# Antibody mutations at the interface with an EthD domain-containing protein

The target was a bacterial EthD domain-containing protein: MIKLSILMVRKAGMSYEDFAEHWGTIHAETVAAQPSHKKYIRRYIRNHRTPDVLPGAMQSGLDGIAEIWYDSIEDVKAFFPSPHYRNNVIHDEMTFMDRQKCELIFTTDLKVIS

The starting antibody Fv, numbered sequentially along each chain, was: VH: EVQLQESGPSLVKPSQTLSLTCSVTGDSFTNDVWSWIRKFPGNKLEYMGYIYVTGLTHYHPSLKSRISITRDTSKNQHYLQLSSVTTEDTATYYCANRYQYYWGEGTLVTVSA VL: DIVLTQSPATLSVTPGDSVSLSCRASQSVENRLHWYQQKSHESPRLLIKYASKLASGIPSRFSGSGSGTDFTLSINSVETEDFGMYFCQQRYDTFSTFGGGTKLEIK

Co-folded model of the target and the binder:
């Protein structure tokens, strides 16, 4: 099991509220309708930004985090070139995401103290 | 600055297809959702469906067998077709954009023999 | 469908009165509730988005409040141009639904 986290930055000129609505409604429905979504994705969590801050801490410029679990890195490598992702999902992403500022990180669990 | 204008026949006979055009001017349509909404006699509003900038459509389940929404991006137009109409489809029809919150002026379509 | 119930159906007031219009959702829509004004022979005009954000160009006598299932549009000191229909809309789902409207009329 591998997790992909996508660090979300909204498209310039879009309000946060319109971004969050689109991401949680039209985008979610676009992705869920794709056969590749059902084949490769095991869990999908959209983490919306809250207004909370810690005084003195650097505030992130991110608008949220998409967390997506796959069985393996091989499934990730099969998912993103798929026609369903390339032909449908990318076009949606270009309408509400600044894709060049959205960073990706792959993680697994790390046992620090047991 | 966005202007939306509906056009098409104001009278349609039962069993025929209602066809409307929405023309968009005064703004570039690059990342919006184009919706059709109708207002029945008695002020009830119904969200009929949308066409997305990618060409994807989504229709209200009660209309899914009769509705088609299409677009021509080179003309900045989108179109509503509703087949097999009855008198219950008599309404004022609006086009609207989702993220600009603008509505067209609306056009009354009467379905009668 | 998410049902929005607006009350009252009709509200008769004198210019200068302050009023509150209610919209109640059948389930939580978070803050994804918008308010529109529609005068006779005009298209709907956005007043409030996301429950409480005043739309551009709308006078400050209009305000919105609420979250979840219970929402209020308030008009402080009604003016003669404010008479007409008021609708709430949810955009919590991909498909919107609308309330039945409140008619604001001169007493």
């Amino acid at each position: 099991m591998i997790k992909l986290s996508i660090l979300m930055v909204r498209k310039a000129g879009m309000s946060y509220e319109d971004f969050a609505e689109h991401w949680g409604t039209i985008h979610a429905e676009t992705v869920a309708a794709q056969p590749s979504h059902k084949k490769y994705i095991r869990r999908y969590i959209r983490n919306h930004r809250t207004p909370d801050v810690l005084p003195g801490a650097m505030q992130s410029g991110l608008d949220g985090i998409a967390e997506i679990w796959y069985d393996s890195i091989e499934d990730v490598k099969a998912f993103f070139p798929s026609p369903h992702y390339r032909n449908n999902v990318i076009h949606d992403e270009m309408t509400f995401m600044d894709r060049q500022k959205c960073e990706l990180i792959f993680t697994t669990d790390l046992k620090v103290i047991s | 600055e966005v202007q939306l204008q509906e056009s098409g026949p104001s009278l349609v006979k039962p069993s025929q297809t209602l066809s409307l055009t929405c023309s968009v001017t005064g703004d570039s349509f690059t990342n919006d959702v184009w919706s059709w909404i109708r207002k029945f006699p008695g002020n009830k509003l119904e969200y009929m469906g949308y066409i997305y900038v990618t060409g994807l459509t989504h229709y209200h389940p009660s209309l899914k067998s009769r509705i088609s929404i299409t677009r021509d991006t080179s003309k900045n137009q989108h179109y509503l077709q509703l087949s097999s109409v009855t008198t219950e489809d008599t309404a004022t029809y609006y086009c609207a954009n989702r993220y600009q919150y603008y509505w067209g002026e609306g056009t009354l379509v009467t379905v009668s023999a | 469908d998410i049902v929005l119930t607006q009350s009252p159906a009709t509200l008769s007031v004198t210019p200068g009165d302050s009023v509150s219009l209610s919209c109640r959702a059948s389930q939580s829509v978070e803050n994804r509730l918008h308010w529109y004004q529609q005068k006779s022979h005009e298209s709907p005009r956005l007043l409030i988005k996301y429950a409480s954000k005043l739309a551009s160009g709308i006078p400050s006598r209009f305000s919105g409040s609420g979250s979840g299932t219970d929402f209020t549009l308030s008009i402080n000191s009604v003016e003669t141009e404010d008479f007409g229909m008021y609708f709430c809309q949810q955009r919590y789902d991909t498909f919107s639904t609308f309330g039945g409207g409140t008619k604001l009329e001169i007493k």

All structures and binding effects described here were predicted by computation, and none was measured.

## The CDR loops around target D18 and E21

The first design combined light Y50A, R91P and T94Y, and ranked lower than the starting antibody, which served as the template. Light Y50 had hydrogen-bonded to target D18, E21 and the backbone of E17, light R91 had formed salt bridges with D18 and E21, and light T94 had hydrogen-bonded to E29. The mutant could not be placed reliably on the target. Alanine and proline offer carboxylates no side-chain donors, which may explain the result.

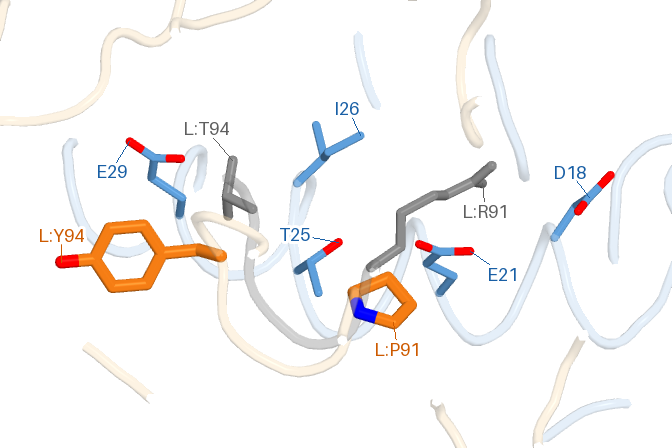
Light T94Y and R91P are shown near target D18, E21 and E29, with old side chains in gray, new ones in orange and target residues in blue. Dashes in these pictures mark polar contacts in a single prediction; the discussion ignores those that don't recur across predictions.

Heavy N31R and Y99F, together with light R91G, gave a predicted loss. In the template, heavy N31 rested against target T95, while heavy Y99 lay against D18 and H22 and hydrogen-bonded to the latter. Phenylalanine lacks the hydroxyl of tyrosine, and glycine cannot replace the salt bridges of light R91. Either change could have mattered, but the binding mode was too uncertain to tell.

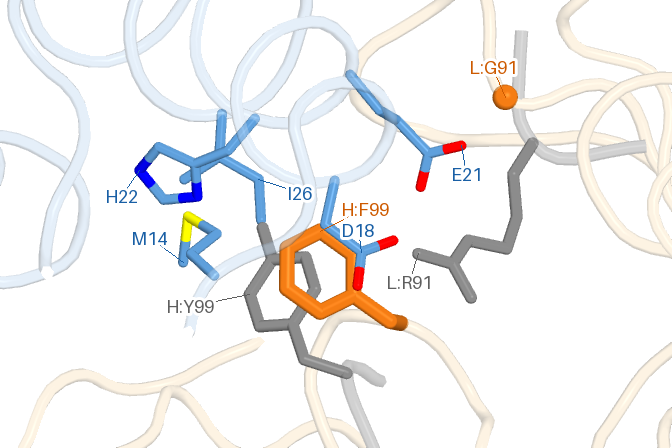
Heavy Y99F and light R91G are shown with target D18, E21 and H22.

A design carrying heavy N31Q, heavy Y99W and light R32L also ranked lower. It put a larger ring where heavy Y99 had met target H22, and removed the positive charge of light R32, which had lain against E21. Crowding or a poorer charge match was conceivable, though no dependable model of the complex emerged.

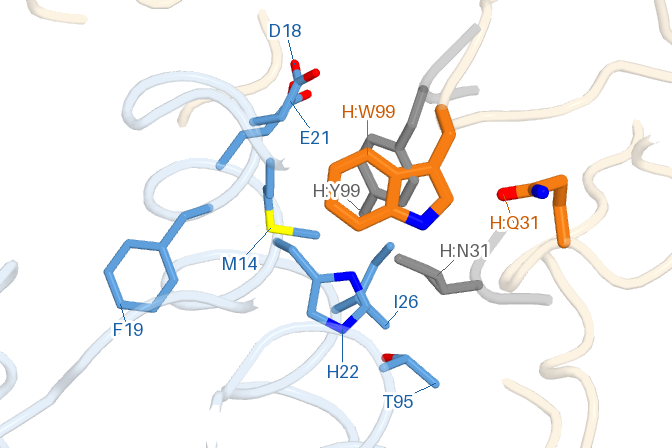
Heavy Y99W and N31Q appear beside target D18, H22 and T95.

Pairing heavy T54G with light R91L led to a predicted loss and an unresolved binding mode. Glycine removed the side chain that had touched target H91, and leucine put hydrocarbon where arginine had paired with D18 and E21. Every replacement of light R91 so far had removed its charge, suggesting that these acids favored a cation, although other mutations were always present.

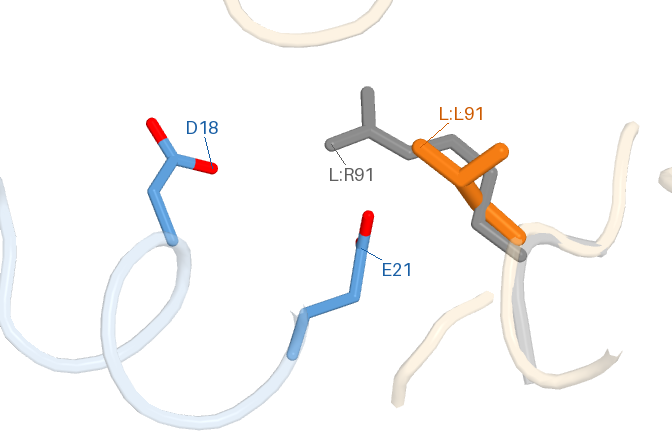
Light R91L is laid onto the template's pose near target D18 and E21.

Next came heavy Y99R with light Y50L and D93Y, which ranked below the template. Light D93 had only grazed target T25, whereas light Y50 had been closely engaged with E17, D18 and E21. Leucine cannot reproduce that tyrosine's hydrogen bonds. With no trustworthy placement of the mutant, the effect of the new heavy-chain arginine remained unknown.

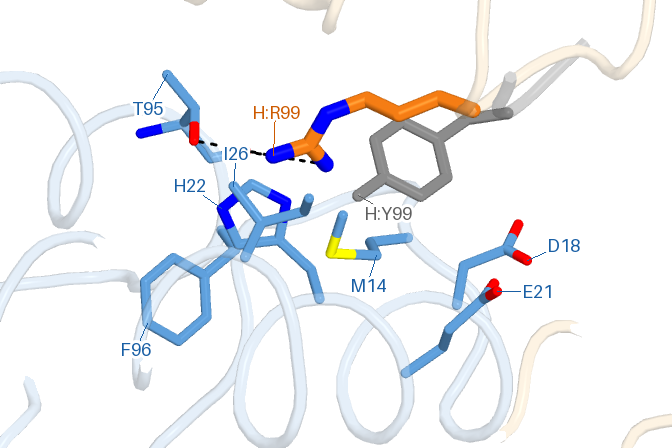
Heavy Y99R is shown among target M14, D18, H22 and T95.

Heavy H58T, R98E and Y101Q together produced a predicted loss. The original residues had supplied, respectively, a hydrogen bond to target E29, a salt bridge to E21 and a hydrogen bond to D18. Reversing the charge at heavy 98 probably set up repulsion with E21, but the new contacts could not be established.

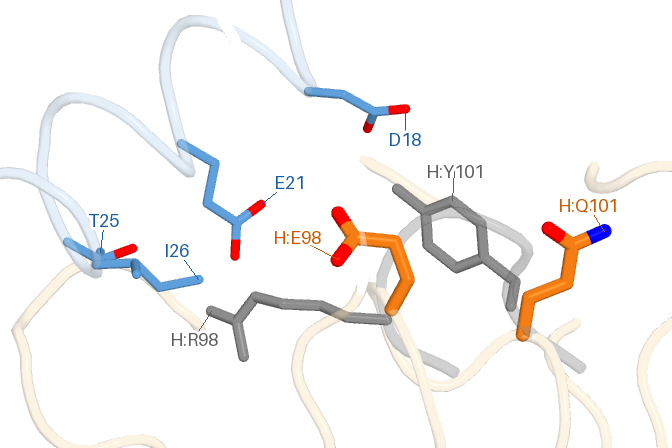
Heavy R98E and Y101Q are shown near target D18, E21 and I26.

## CDR-H2 and the surface around target E29 and T30

With heavy L56F and light Y92K, the design ranked lower, so the starting antibody remained the template. Heavy L56 had only brushed target T30, and light Y92 had been similarly marginal at T25. The mutant had no reliable orientation on the target, and such faint original contacts did not explain the result.

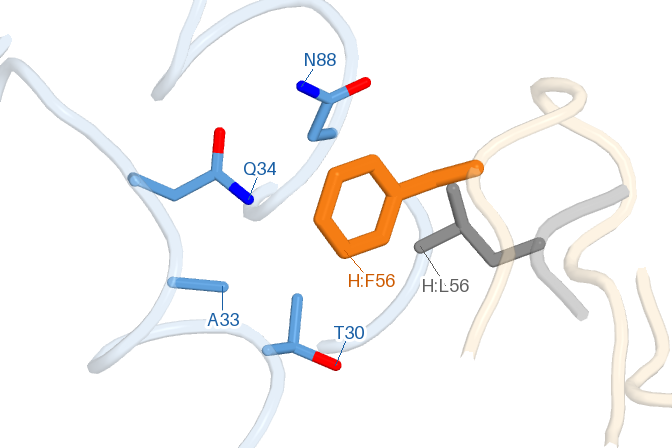
Heavy L56F is shown beside target T30, A33, Q34 and N88.

Combining heavy Y52K and Y99R gave a predicted gain, and this design became the template. Heavy Y52 had hydrogen-bonded to target H22, D92 and T95. The lysine kept the tyrosine's contact with I26 but otherwise found new partners, forming a salt bridge with E29 and a hydrogen bond with T30. Heavy R99 left D18 and H22 to lie against M14 and T95, hydrogen-bonding to T95 and its backbone.

Neighboring contacts shifted too. Heavy Y50 engaged target I26 and E29, and heavy L56 reached N88, while light R91 lost its salt bridge to D18. Long, flexible cations plausibly suited this acidic surface, though neither mutation was tested alone. Heavy Y99R had already appeared in a lower-ranking design, a reminder that a combination says little about any single member.

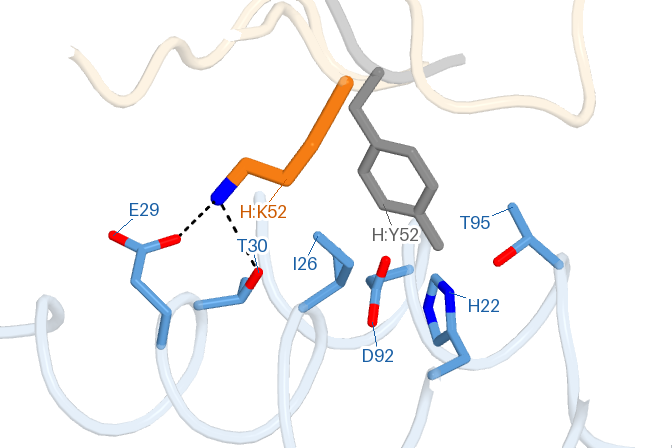
Heavy Y52K is shown with target H22, I26, E29, T30 and D92.

On this template, heavy L56R plus light T94Y ranked lower. The arginine made only glancing contact with target A33, Q34 and N88, where leucine had nestled against N88. The tyrosine lay against T25 and E29 but gave up the threonine's hydrogen bond to the T25 backbone. Heavy Y50 also lost its bond to E29, and heavy T54 its contact with H91, so the larger side chains may have disturbed the surrounding fit.

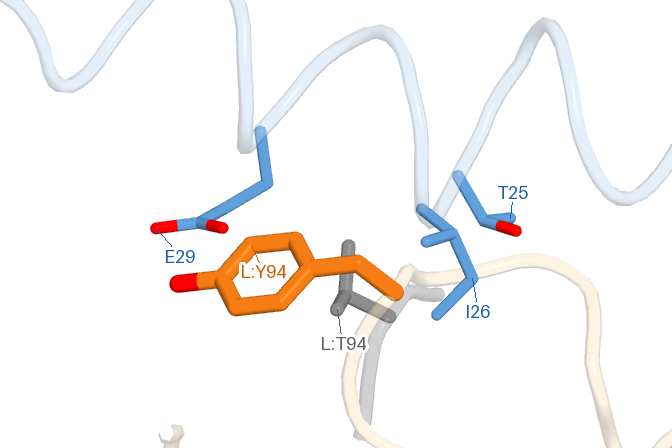
Light T94Y is shown against target T25, I26 and E29.

Heavy L56R with heavy H58S left the ranking essentially unchanged, and the template was kept. The arginine again only skimmed the target. Serine formed a hydrogen bond to target E29, which histidine had by then merely leaned on, while the contacts of heavy K52 with T30 and heavy T54 with H91 disappeared. These changes may have offset one another.

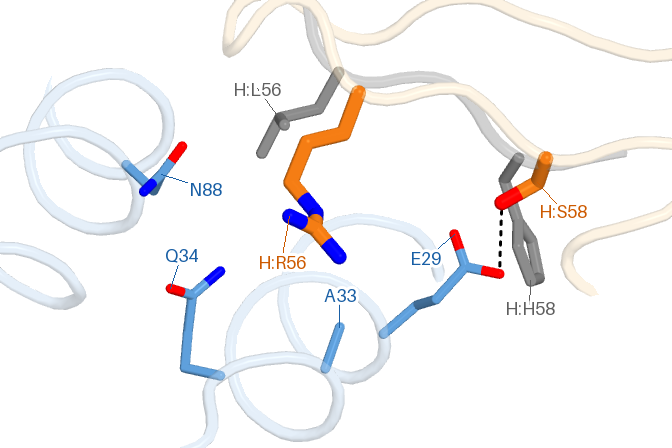
Heavy L56R and H58S appear with target E29, A33, Q34 and N88.

## The light chain near target A20, E21 and T25

Heavy H58S, light R32F and light Y92K together brought a large predicted gain, and all three passed into the new template. Light R32 had touched target E21 without forming a salt bridge, whereas phenylalanine covered both A20 and E21. A flat ring can rest on an alanine methyl and the hydrocarbon part of a glutamate, so even an acidic region can have room for a nonpolar group.

Heavy S58 again hydrogen-bonded to target E29, and light K92 stayed at the fringe near T25. Elsewhere, heavy K52 gained a salt bridge to D92, and heavy L56 moved from N88 to T30. The phenylalanine was a plausible contributor, being the only mutation not previously tried, but its effect was never isolated.

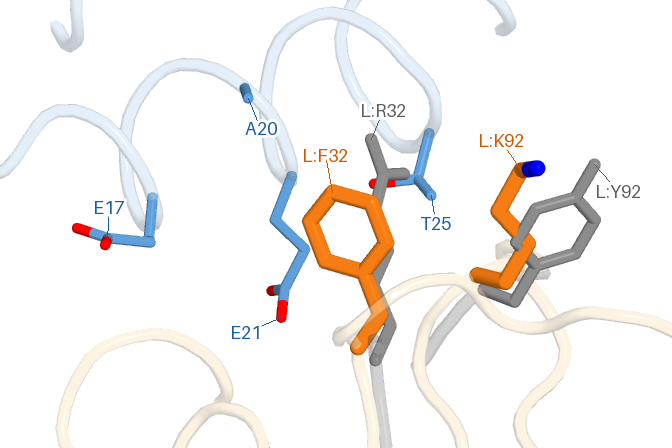
Light R32F and Y92K are shown near target A20, E21 and T25.

A design with heavy Y50F, heavy L56E and light H34N ranked far lower, and its position on the target was uncertain. Heavy Y50 had lain on target I26 and hydrogen-bonded to E29, a bond phenylalanine cannot make. Glutamate replaced the leucine at T30 and brought negative charge near E29, which may have been unfavorable. Light H34 had made only slight contact with E21.

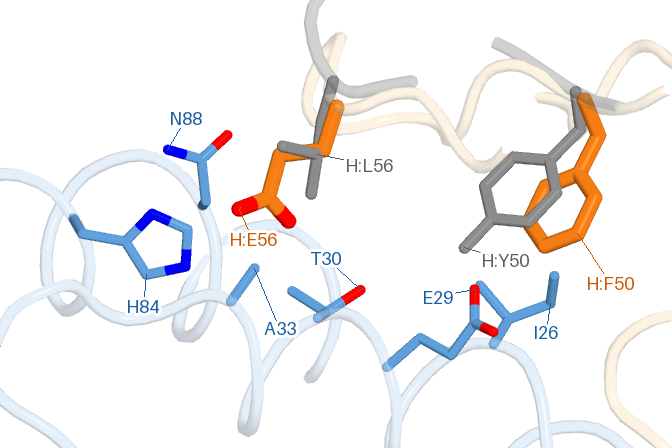
Heavy L56E and Y50F are laid onto the template's pose near target I26, E29 and T30.

Light R91Q and F95I resulted in a large predicted loss, with no convincing model of the complex. Light R91 had still held a salt bridge to target E21, while light F95 had scarcely reached E29. Glutamine is polar but uncharged, so the result fitted the earlier suggestion that light 91 needed a cation. A structural role for light F95 could not be excluded.

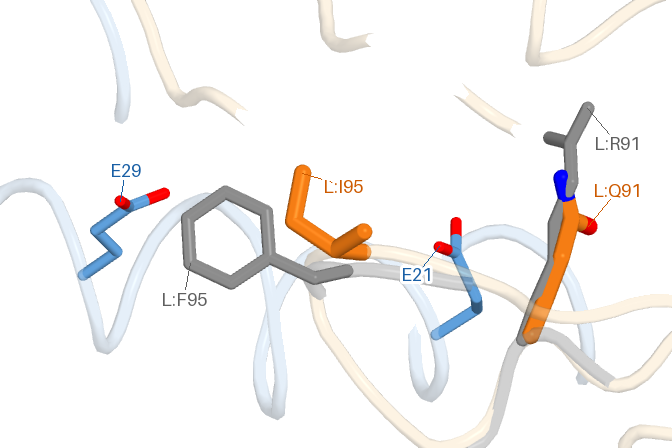
Light R91Q and F95I are shown with target E21 and E29.

## The helical surface from target E17 to E29

The combination of heavy Y101R, light T94L and light S96L ranked higher and was adopted as the template. Light L94 traded the threonine's hydrogen bond to the target T25 backbone for packing across T25, I26 and E29. Its branched hydrocarbon probably matched this partly nonpolar patch better than the bulkier tyrosine tried earlier, which had not packed against I26.

Heavy Y101 had been only loosely near target D18 and E21, and neither heavy R101 nor light L96 touched the target consistently, so any contribution from them was presumably indirect. The predicted gain came despite the loss of hydrogen bonds from heavy Y50 to E29 and from heavy K52 to T30.

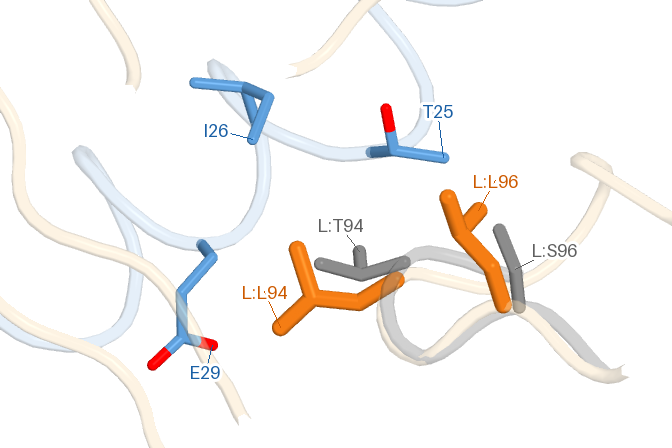
Light T94L and S96L are shown beside target T25, I26 and E29.

Heavy R98W with light D93Q and L94A fell far lower in the ranking. Like the arginine, tryptophan lay on target I26, and it added contact with T25 and a hydrogen bond to E21. Light Q93 remained peripheral, and light A94 no longer reached I26. Heavy Y50 and S58 regained bonds to E29, but heavy K52 lost its D92 salt bridge and heavy L56 left T30. The added hydrogen bonds apparently could not make up for the lost packing and charge.

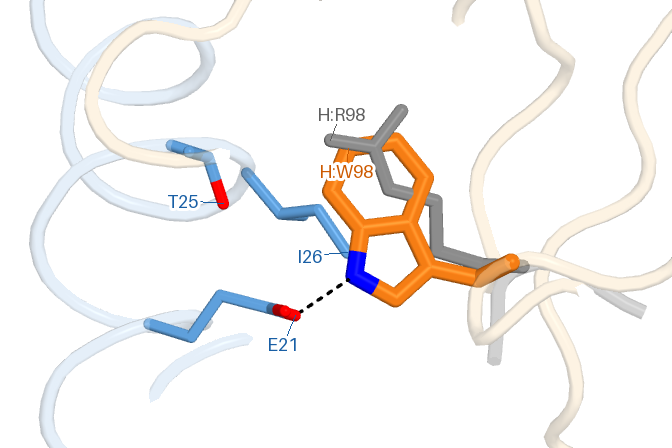
Heavy R98W is shown with target E21, T25 and I26.

A large predicted loss followed heavy S58G, light F32T and light L94D. Heavy S58 had been only lightly touching target E29, but threonine removed the ring covering A20 and E21, and aspartate put an acid where leucine had met I26 and E29. Poorer packing and repulsion were likely causes, though the mutant could not be positioned with confidence.

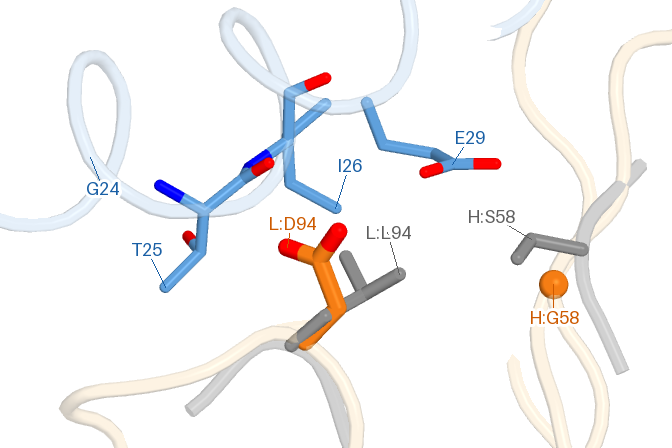
Light L94D and heavy S58G are laid onto the template's pose near target T25, I26 and E29.

Heavy S58H, which restored the original histidine, was combined with light Y50K and K53N, and the design ranked far below the template. Light Y50 had lain across target E17, D18 and E21 and hydrogen-bonded to the last two, while light K53 had formed a salt bridge with E17. No reliable binding mode was found. A lysine at light 50 may have been unable to replace the ring and hydroxyl, even among acidic neighbors.

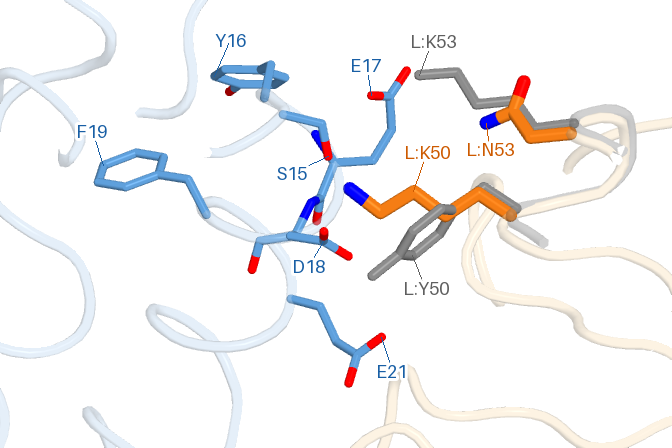
Light Y50K and K53N are laid onto the template's pose near target E17, D18 and E21.

## What the target wants from a binder

The best design carried heavy Y52K, H58S, Y99R and Y101R with light R32F, Y92K, T94L and S96L. It ranked far higher than the starting antibody, and its interface was predicted with confidence.

Its sequence was: VH: EVQLQESGPSLVKPSQTLSLTCSVTGDSFTNDVWSWIRKFPGNKLEYMGYIKVTGLTSYHPSLKSRISITRDTSKNQHYLQLSSVTTEDTATYYCANRRQRYWGEGTLVTVSA VL: DIVLTQSPATLSVTPGDSVSLSCRASQSVENFLHWYQQKSHESPRLLIKYASKLASGIPSRFSGSGSGTDFTLSINSVETEDFGMYFCQQRKDLFLTFGGGTKLEIK

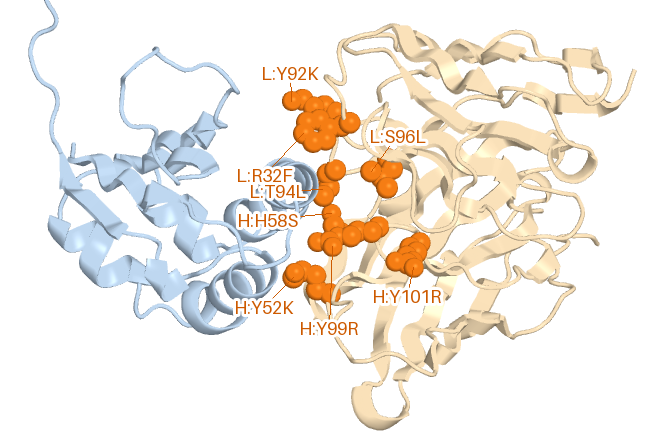
The final complex is shown with the target in pale blue, the binder in pale orange and the side chains that differ from the start as orange spheres.

The predictions favored cations placed where they could pair with the target's acids. In the final model, light K53 paired with target E17, light R91 with E21 and heavy K52 with D92, while heavy R99 had settled on D18. Light Y50 added both a ring and hydrogen bonds across E17, D18 and E21.

They also favored close packing between those charges. An aromatic at light 32 covered target A20 and E21, and a leucine at light 94 spanned T25, I26 and E29. Heavy V33, Y50 and R98 gathered around I26, with heavy L56 on T30 and heavy T54 on H91. Heavy D32 touched T95, although it remained close to the like-charged D92.

Since mutations were always combined, the cautions are inferences. The predictions argued against removing the charge at light 91, replacing light Y50, shrinking light F32 or L94, and introducing acids at heavy 56, heavy 98 or light 94. Extra positive charge without a partner, as at heavy 56, brought no evident benefit. The favored binder met the target's acids with well-placed cations and covered the surface around A20 and I26 with nonpolar side chains.